# Antibody variants against a hydrogenase expression/formation protein

The target was a hydrogenase expression/formation protein from Azospirillum.

Target sequence: MTDDLPPAAKPAKPSFPLPPLVDQLTDTHGYPRLDGADDQPWRGDSDTWVVFLPGHGKGNGETADVAVILPELVRVLSPHLKPAVAGPAAEQALLARAGMMSLPALLFLRGDSVLGSIPRVRDWTDYLERIAAILIGPEAPASRLQ

Starting antibody Fv, heavy (HC) and light (LC) chains, each numbered sequentially: VH: QVQLTESGPGLVAPSQSLSITCTVSGFSLTSYAVHWVRQPPGKGLEWLVVIGYTDFELYNSALKSRLSISKDNSKSQVFLKMNSLQTDDTAMYYCARGRNTLYWGQGTTLTVSS VL: DIELTQSPATLSVTPGDSVSLSCRASQSVKDKLHWYQQKSHESPRLLIKYASQSVSGIPSRFSGSGSGTDFTLSINSVETEDFGMYFCQQSLSTRPTFGGGTKLEIK

Folding the sequences together gives this model.
């Protein structure tokens, strides 16, 4: 009788195991996880989002390093950045729209526009300089996501 | 037509505070950064501060303790405040639009004198 | 901060002469070096962007060259309206800096 019930509501989805520090971003720091290609919270928002692209499907020691640095960047630059962590589908969709880049990466978005990206782990000072350049702005209005 | 126009008090006593306004037209403050730059009489240009289109602020480190910048996007205005003025703060004050290259306003003169 | 050193401080020429103004950066600024003209009682005007790129509305006698740390603004056949101050500016850093300027004056 009980064997006729539907399977548990927890279907297994294949995913690359990420360093535990990436899970801390969502579980401890409360960062939203972007589950699908249509999960684009920046489109209805006037704030700048920083989306962590952790590099699903690859082992990379740099992914843990970026996961450690990101909360400090968000804190020091408060309130200028809203963080999120991309799941596999969102990461793939963002790479397709923003252009291919080395992962892990930080992608910066506002409204319908990609403001910039920072591929790979960087030194603290280099992160701050690159992010300041993105937040100050382009020579002309930023390109929109298509 | 892109235009930036600075307005300020003209003459201020030492130890007082400066407030100057940059009013912009022909572009949106939600799309471009605005800088403040000053030029003492007969001297070169000194960058003071930028406010980004994201409201991010970055200051000249030597002057940071005396400066603040803000803006009102809906009024197309950028505001500069400078505290503890001294006579060597006498200069032309410009606002300028840009990230890499700069498009300049006409400037406003500040004289700090007793 | 990235320091820009302009030389000479003053350049005295006769109209029709061709001249070169130097800007040297304390560290590489790649191609993110821009040139401005400032005439008496006026705001700076952009002449050359990104070391060597022309700017709409600027006479073709103005040209720029260089990369990294050494940059040159050239004026071929100086005209009387060209006298004034010339500044370089770097934008590699988010904190832009300016050179001290070169005064171009009539000999």
């Amino acid at each position: 009788m009980t064997d006729d019930l539907p399977p548990a509501a927890k279907p297994a989805k294949p995913s690359f195991p990420l360093p535990p520090l990436v899970d801390q971003l969502t579980d401890t720091h409360g960062y939203p996880r972007l589950d699908g290609a249509d999960d684009q919270p920046w489109r209805g928002d006037s704030d700048t989002w920083v989306v962590f692209l952790p590099g699903h499907g690859k082992g990379n020691g740099e992914t843990a390093d970026v996961a450690v640095i990101l909360p400090e960047l968000v804190r020091v630059l408060s309130p200028h950045l809203k963080p999120a962590v991309a799941g596999p589908a969102a990461e793939q969709a963002l790479l397709a729209r923003a252009g291919m880049m080395s992962l892990p990466a930080l992608l910066f978005l506002r409204g319908d526009s990609v403001l910039g990206s920072i591929p790979r782990v960087r030194d603290w000072t280099d992160y701050l300089e690159r992010i300041a350049a993105i937040l100050i702005g382009p020579e002309a209005p930023a390109s929109r996501l298509q | 037509q892109v235009q930036l126009t600075e307005s300020g008090p003209g003459l201020v006593a030492p130890s007082q505070s400066l407030s100057i306004t940059c009013t912009v037209s022909g572009f949106s403050l939600t799309s471009y950064a605005v800088h403040w730059v000053r030029q003492p009489p007969g001297k070169g240009l000194e960058w003071l501060v930028v406010i980004g289109y994201t409201d991010f602020e970055l200051y000249n480190s030597a002057l940071k303790s005396r400066l603040s910048i803000s803006k009102d996007n809906s009024k197309s205005q950028v505001f500069l405040k400078m505290n503890s003025l001294q006579t060597d703060d006498t200069a032309m004050y410009y606002c300028a639009r840009g990230r890499n290259t700069l498009y300049w306003g006409q400037g406003t003169t500040l004289t700090v004198s007793s | 901060d990235i320091e820009l050193t302009q030389s000479p401080a003053t350049l005295s020429v006769t109209p029709g002469d061709s001249v070169s103004l130097s800007c040297r950066a304390s560290q590489s600024v790649k191609d993110k070096l821009h040139w401005y003209q400032q005439k008496s009682h006026e705001s700076p005007r952009l002449l050359i962007k990104y070391a060597s790129q022309s700017v709409s509305g600027i006479p073709s006698r103005f040209s720029g060259s260089g990369s990294g740390t050494d940059f040159t603004l050239s004026i071929n056949s100086v005209e009387t309206e060209d006298f004034g101050m010339y500044f370089c500016q770097q934008s590699l850093s988010t904190r832009p800096t300016f050179g001290g300027g070169t005064k171009l004056e009539i000999k």

All structures and binding effects described here were computed rather than measured.

## The light chain contact and CDR-H2

The first variant combined HC T101L with LC T94Y. HC T101 had no steady contact, whereas LC T94 hydrogen-bonded to target E129 and lay against A132, A133 and I136 (residues without a chain label are the target's). Versus the starting sequence, the pair was predicted to bind far worse. HC L101 made no steady contact either, and the tyrosine lost the E129 hydrogen bonds and the A133 contact. A small polar residue probably suited this helix face better.

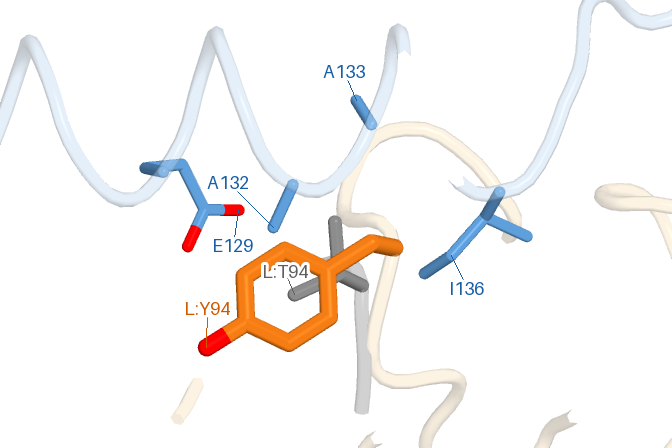
LC T94Y near E129, A132, A133 and I136, with the old side chain gray, the new one orange and target residues blue. Dashes in these pictures mark polar contacts in a single prediction; the discussion ignores those that don't recur across predictions.

HC Y53L and T54L came next. The tyrosine had covered L115 and L135 through P138, and the threonine had hydrogen-bonded to the L135 backbone. The model indicated impaired binding. HC L53 made backbone bonds to L135 and I136 but packed only against G137, while HC L54 turned toward S46, D47 and T48. Losing both the ring's coverage and the hydroxyl plausibly loosened the loop's grip.

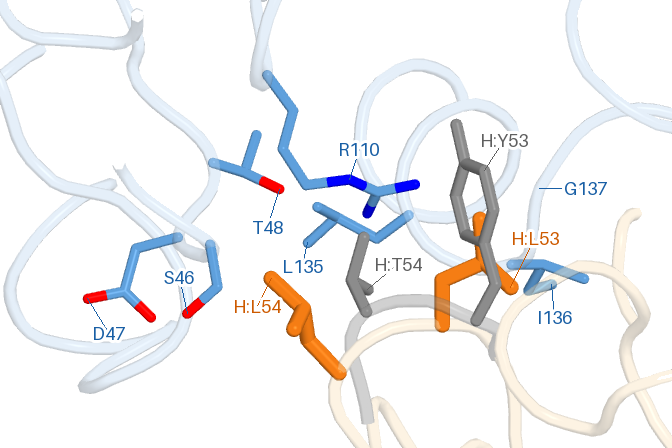
HC Y53L and T54L with R110, L135 to G137 and S46 to T48.

## CDR-H3, CDR-H2 and the neighboring CDR-H1

HC D55G changed a residue that only grazed H80, and HC R99K one that rested on P138 and E139. Together they appeared to favor binding in the model, and this variant became the parent sequence. The lysine hydrogen-bonded to the backbones of A133 and G137, where an amine could satisfy carbonyls near the helix end. The glycine added no contact but may have eased the turn of CDR-H2.

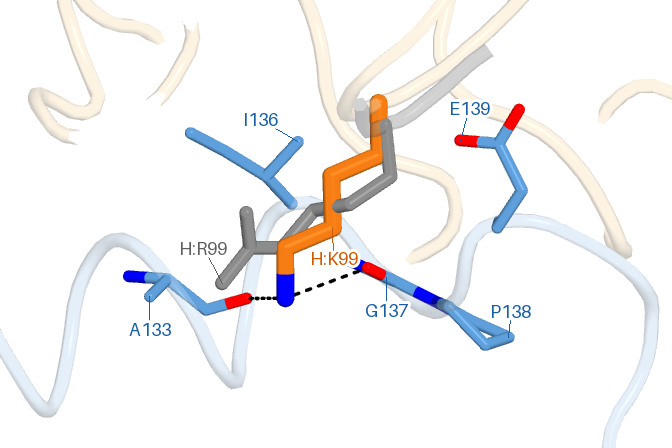
HC R99K with A133 and I136 to E139.

HC S31T altered a contact with P141, and HC F56Y a ring lying among L77, H80, A132 and L135. For predicted binding, the pair was strongly detrimental. The threonine scarcely reached P141, and the tyrosine lost L77. A hydroxyl may be unwelcome in that largely hydrophobic patch, though its effect was not isolated.

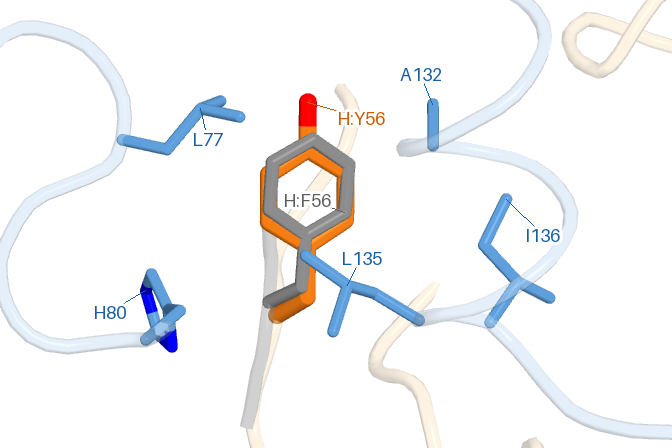
HC F56Y among L77, H80, A132, L135 and I136.

HC Y32E and Y53D replaced two tyrosines, the first touching P141 and the second spanning L115 and I136 through P138. Versus the parent sequence, the variant was expected to bind much more weakly. HC E32 touched A140 instead, and HC D53 formed a salt bridge with R110 but surrendered the tyrosine's packing and its I136 backbone bond. One charge pair apparently could not repay those losses.

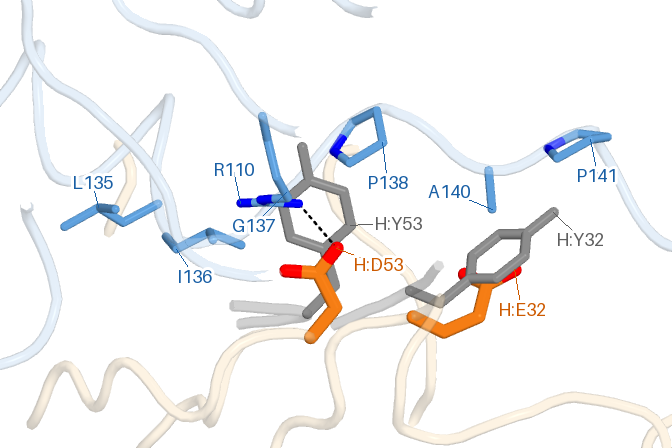
HC Y53D and Y32E with R110, L135 to P138, A140 and P141.

HC Y32H changed the P141 contact again, alongside LC S93T at the fringe of E129. The model returned essentially unaltered binding, and the parent sequence was retained. The histidine had no steady contact and the threonine stayed marginal, suggesting that the ring's contact with P141 was dispensable.

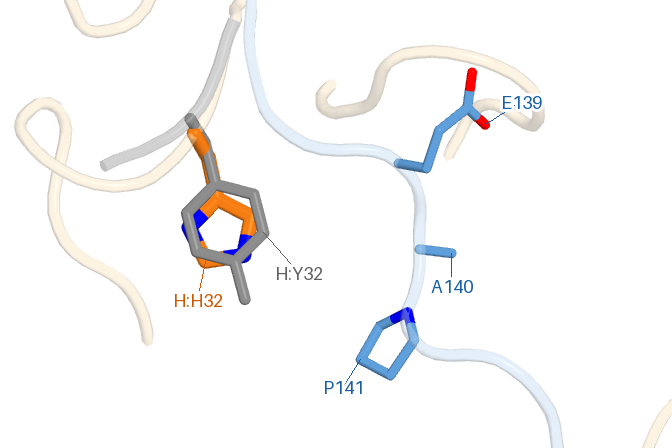
HC Y32H beside E139, A140 and P141.

## The target backbone around I136

HC A33G removed a methyl group that touched I136, while HC Y53R replaced the ring over L115 and I136 through P138. The combination appeared to favor binding in the prediction and became the parent sequence. The arginine preserved that packing and hydrogen-bonded to the backbones of L115 and I134, and its main chain bonded to R110. New backbone-to-backbone bonds joined HC G33 to I136 and both HC R53 and T54 to L135, although HC K99 lost its hydrogen bonds. Glycine probably allowed a closer approach, while arginine offered a long aliphatic stem with a hydrogen-bonding tip.

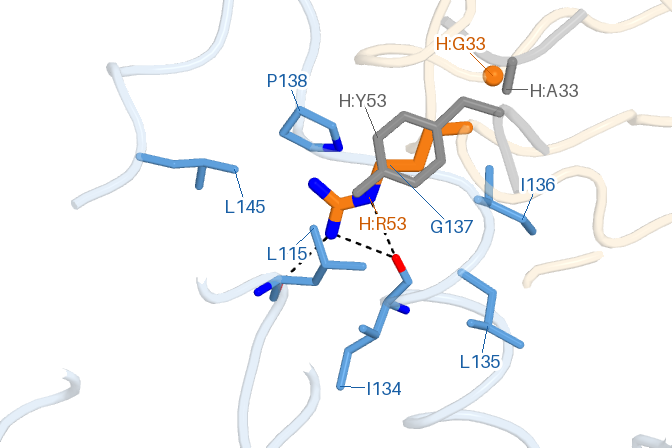
HC Y53R and A33G with L115, I134 to P138 and L145.

HC R53Y and K99R restored two starting residues, replacing that well-connected arginine and a lysine lying against A133, G137 and P138. The pair was detrimental to computed binding. The tyrosine still bonded to I134 and I136, but the bonds to R110, L115 and L135 disappeared, as did the backbone pairing of HC T54 with L135. HC R99 touched A133, I136 and G137. The thinner network around HC position 53 seemed the likelier cause.

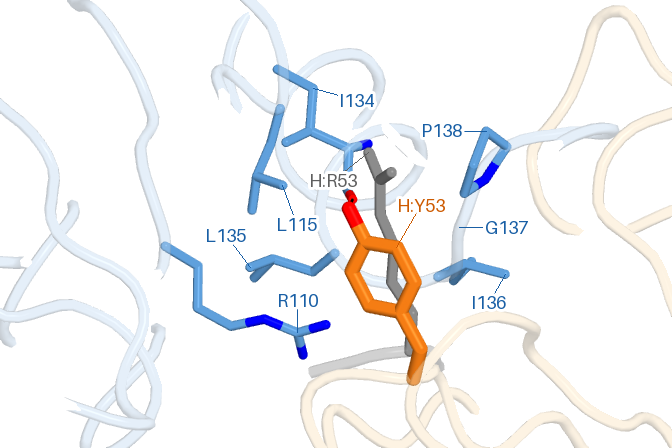
HC R53Y with R110, L115 and I134 to P138.

## The CDR-H2 turn and its neighbors

HC T54L replaced the threonine bonded to L135 through both side chain and backbone, and HC R97F an arginine just brushing A140 and P141. Versus the parent sequence, the variant was predicted to bind worse. The phenylalanine reached A140 and L145, but the leucine left L135 for R110, and HC R53 lost its bonds to R110 and L115. Leucine has no hydroxyl, and its bulk probably disturbed the neighboring bonds too.

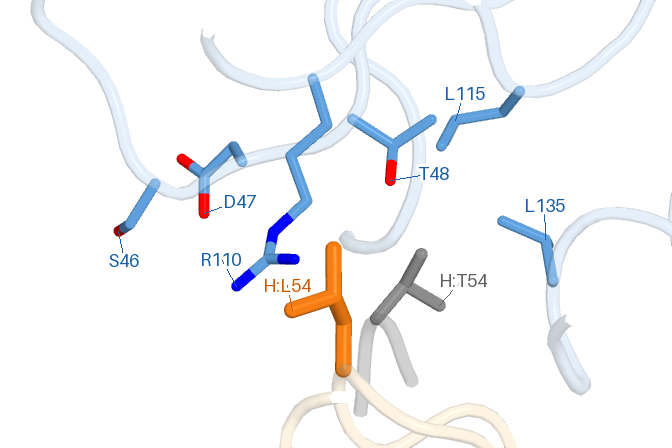
HC T54L with L135, R110, L115 and S46 to T48.

HC Y32H was then paired with HC G55P. The tyrosine now rested on P138 and A140, and the glycine was barely within reach of H80. Modelled binding was impaired. The histidine made only glancing contacts, the proline gained none, and HC F56 exchanged L77 for I136. Because HC Y32H had been tolerated earlier, albeit in another background, a turn distorted by proline was the more likely explanation.

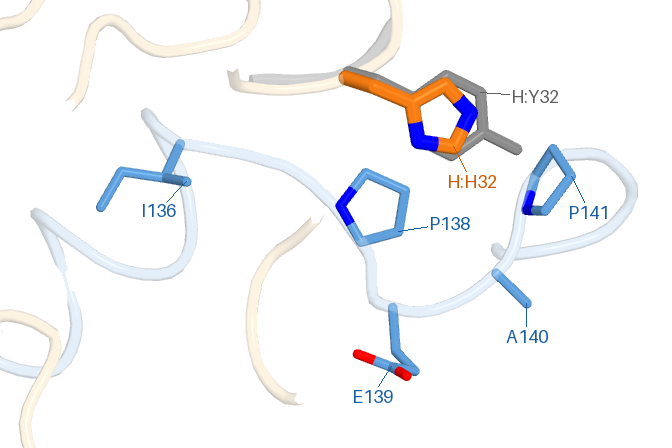
HC Y32H near I136 and P138 to P141.

HC T54M and G55S changed the L135 anchor and the adjoining glycine near H80. Together they appeared to disfavor binding strongly in the model. The serine remained peripheral, while the methionine, like leucine before it, abandoned L135 for R110. HC R53 lost its bonds to R110 and L115 and sat close to the like charge of R110. Again, the threonine seemed to hold its neighbor in position.

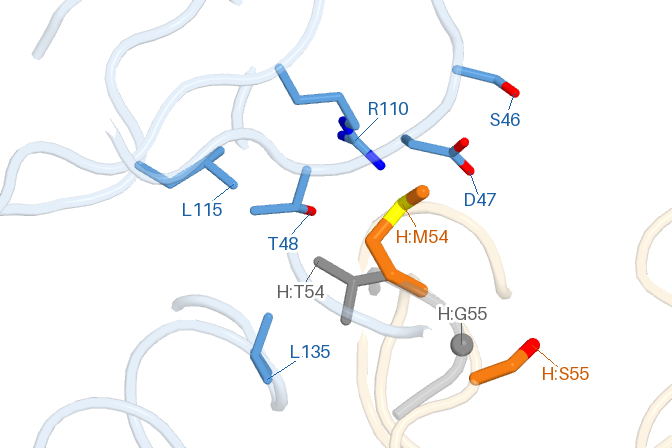
HC T54M and G55S with L135, R110, L115 and S46 to T48.

## The helix face from E129 to I136

HC V50F enlarged a residue touching I136, and HC R53T shortened the arginine that reached L115 and I134. For predicted binding, this was severely detrimental. The model could not place the antibody reliably, so no new contacts could be read. Crowding at I136 and loss of the arginine's reach were both plausible.

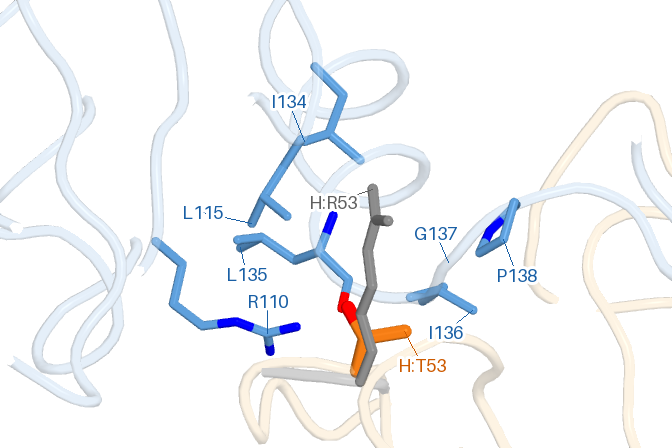
HC R53T, laid onto the parent's pose, with R110, L115 and I134 to P138.

HC G52T added a side chain at the edge of L135 and I136, while LC T94A removed the hydroxyl beside its hydrogen-bond partner E129. Versus the parent sequence, the variant was expected to bind far worse. Its position on the target was uncertain, so I could only suspect a clash at the former glycine, a weakened hold on E129, or both.

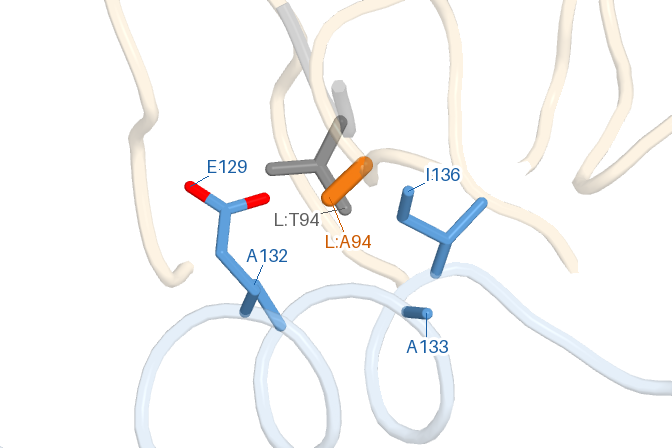
LC T94A with E129, A132, A133 and I136.

HC G55L and F56I replaced the glycine near H80 and the ring against L77, H80, A132 and L135. The model indicated greatly impaired binding. Here too it found no dependable binding geometry. Branched isoleucine may have covered the patch less well than a flat ring, and leucine may have strained the turn.

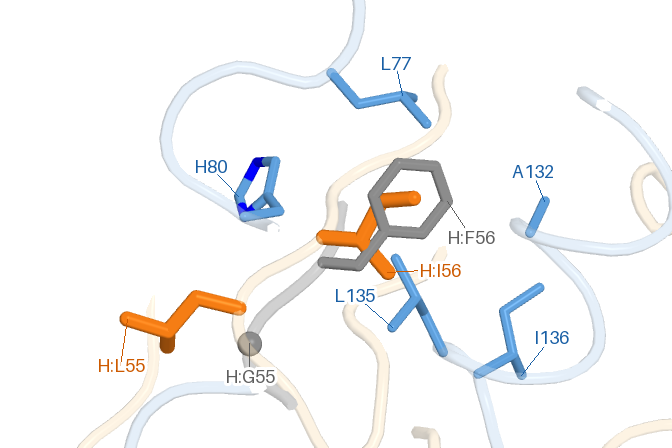
HC F56I and G55L with L77, H80, A132, L135 and I136.

## CDR-H3 and the loop around E139

HC K99R changed the lysine against A133, G137 and P138, and HC N100D an asparagine hydrogen-bonded to E139. Taken together, they appeared to favor binding in the model and were carried into the parent sequence. The arginine bonded to the G137 backbone, which may have helped. The aspartate bonded to E139 through its main chain but brought two negative charges close, so the contacts only partly explained the gain.

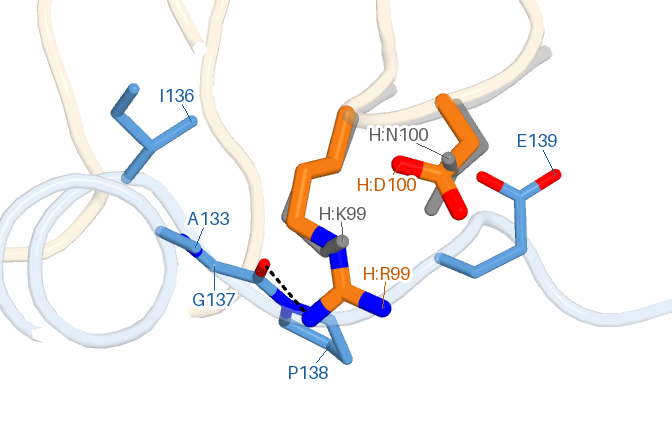
HC K99R and N100D with A133 and I136 to E139.

HC G98W and LC Y50N changed residues that only skimmed I136 and E139, respectively. For predicted binding, the pair was about neutral, and it was not adopted. The tryptophan lay against E139 and the asparagine had no steady contact, while HC R99 lost its hold on A133, G137 and P138. Gains and losses may simply have cancelled.

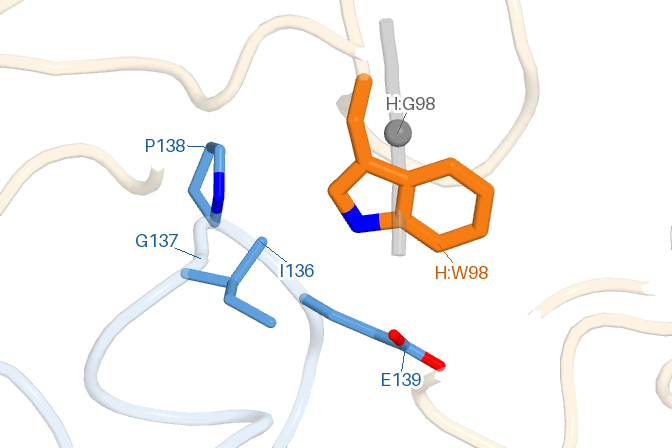
HC G98W beside I136 to E139.

## What the target wants

The best design carried HC A33G, Y53R, D55G and N100D, with HC position 99 back at arginine. It was predicted to bind far better than the starting antibody, with a confidently modelled interface.

Final sequence: VH: QVQLTESGPGLVAPSQSLSITCTVSGFSLTSYGVHWVRQPPGKGLEWLVVIGRTGFELYNSALKSRLSISKDNSKSQVFLKMNSLQTDDTAMYYCARGRDTLYWGQGTTLTVSS VL: DIELTQSPATLSVTPGDSVSLSCRASQSVKDKLHWYQQKSHESPRLLIKYASQSVSGIPSRFSGSGSGTDFTLSINSVETEDFGMYFCQQSLSTRPTFGGGTKLEIK

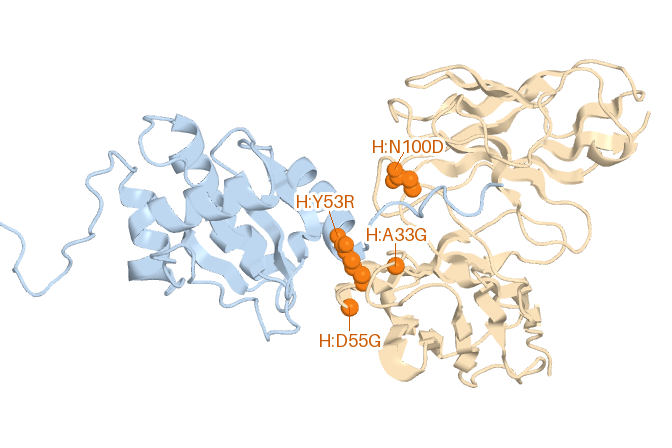
The final complex, with the target pale blue, the antibody pale orange and side chains that differ from the start as orange spheres.

The predictions favored a binder that grips the exposed backbone from I134 to G137 and covers the hydrophobic surface beside it. That meant glycine at HC 33 to approach I136, arginine at HC 53 to reach L115 and I134, and threonine at HC 54 to bond to L135. Phenylalanine at HC 56 covered L77, H80 and A132, valine at HC 50 met I136, and a small hydroxyl-bearing residue at LC 94 engaged E129. Either lysine or arginine served at HC 99, while HC D100 and T101 bonded to E139.

The predictions argued against shorter side chains at HC 53, large hydrophobic ones at HC 54, added bulk at HC 50, 52 or 55, and replacing HC F56 or LC T94. Because every variant carried two mutations, these preferences remain inferences about the individual positions.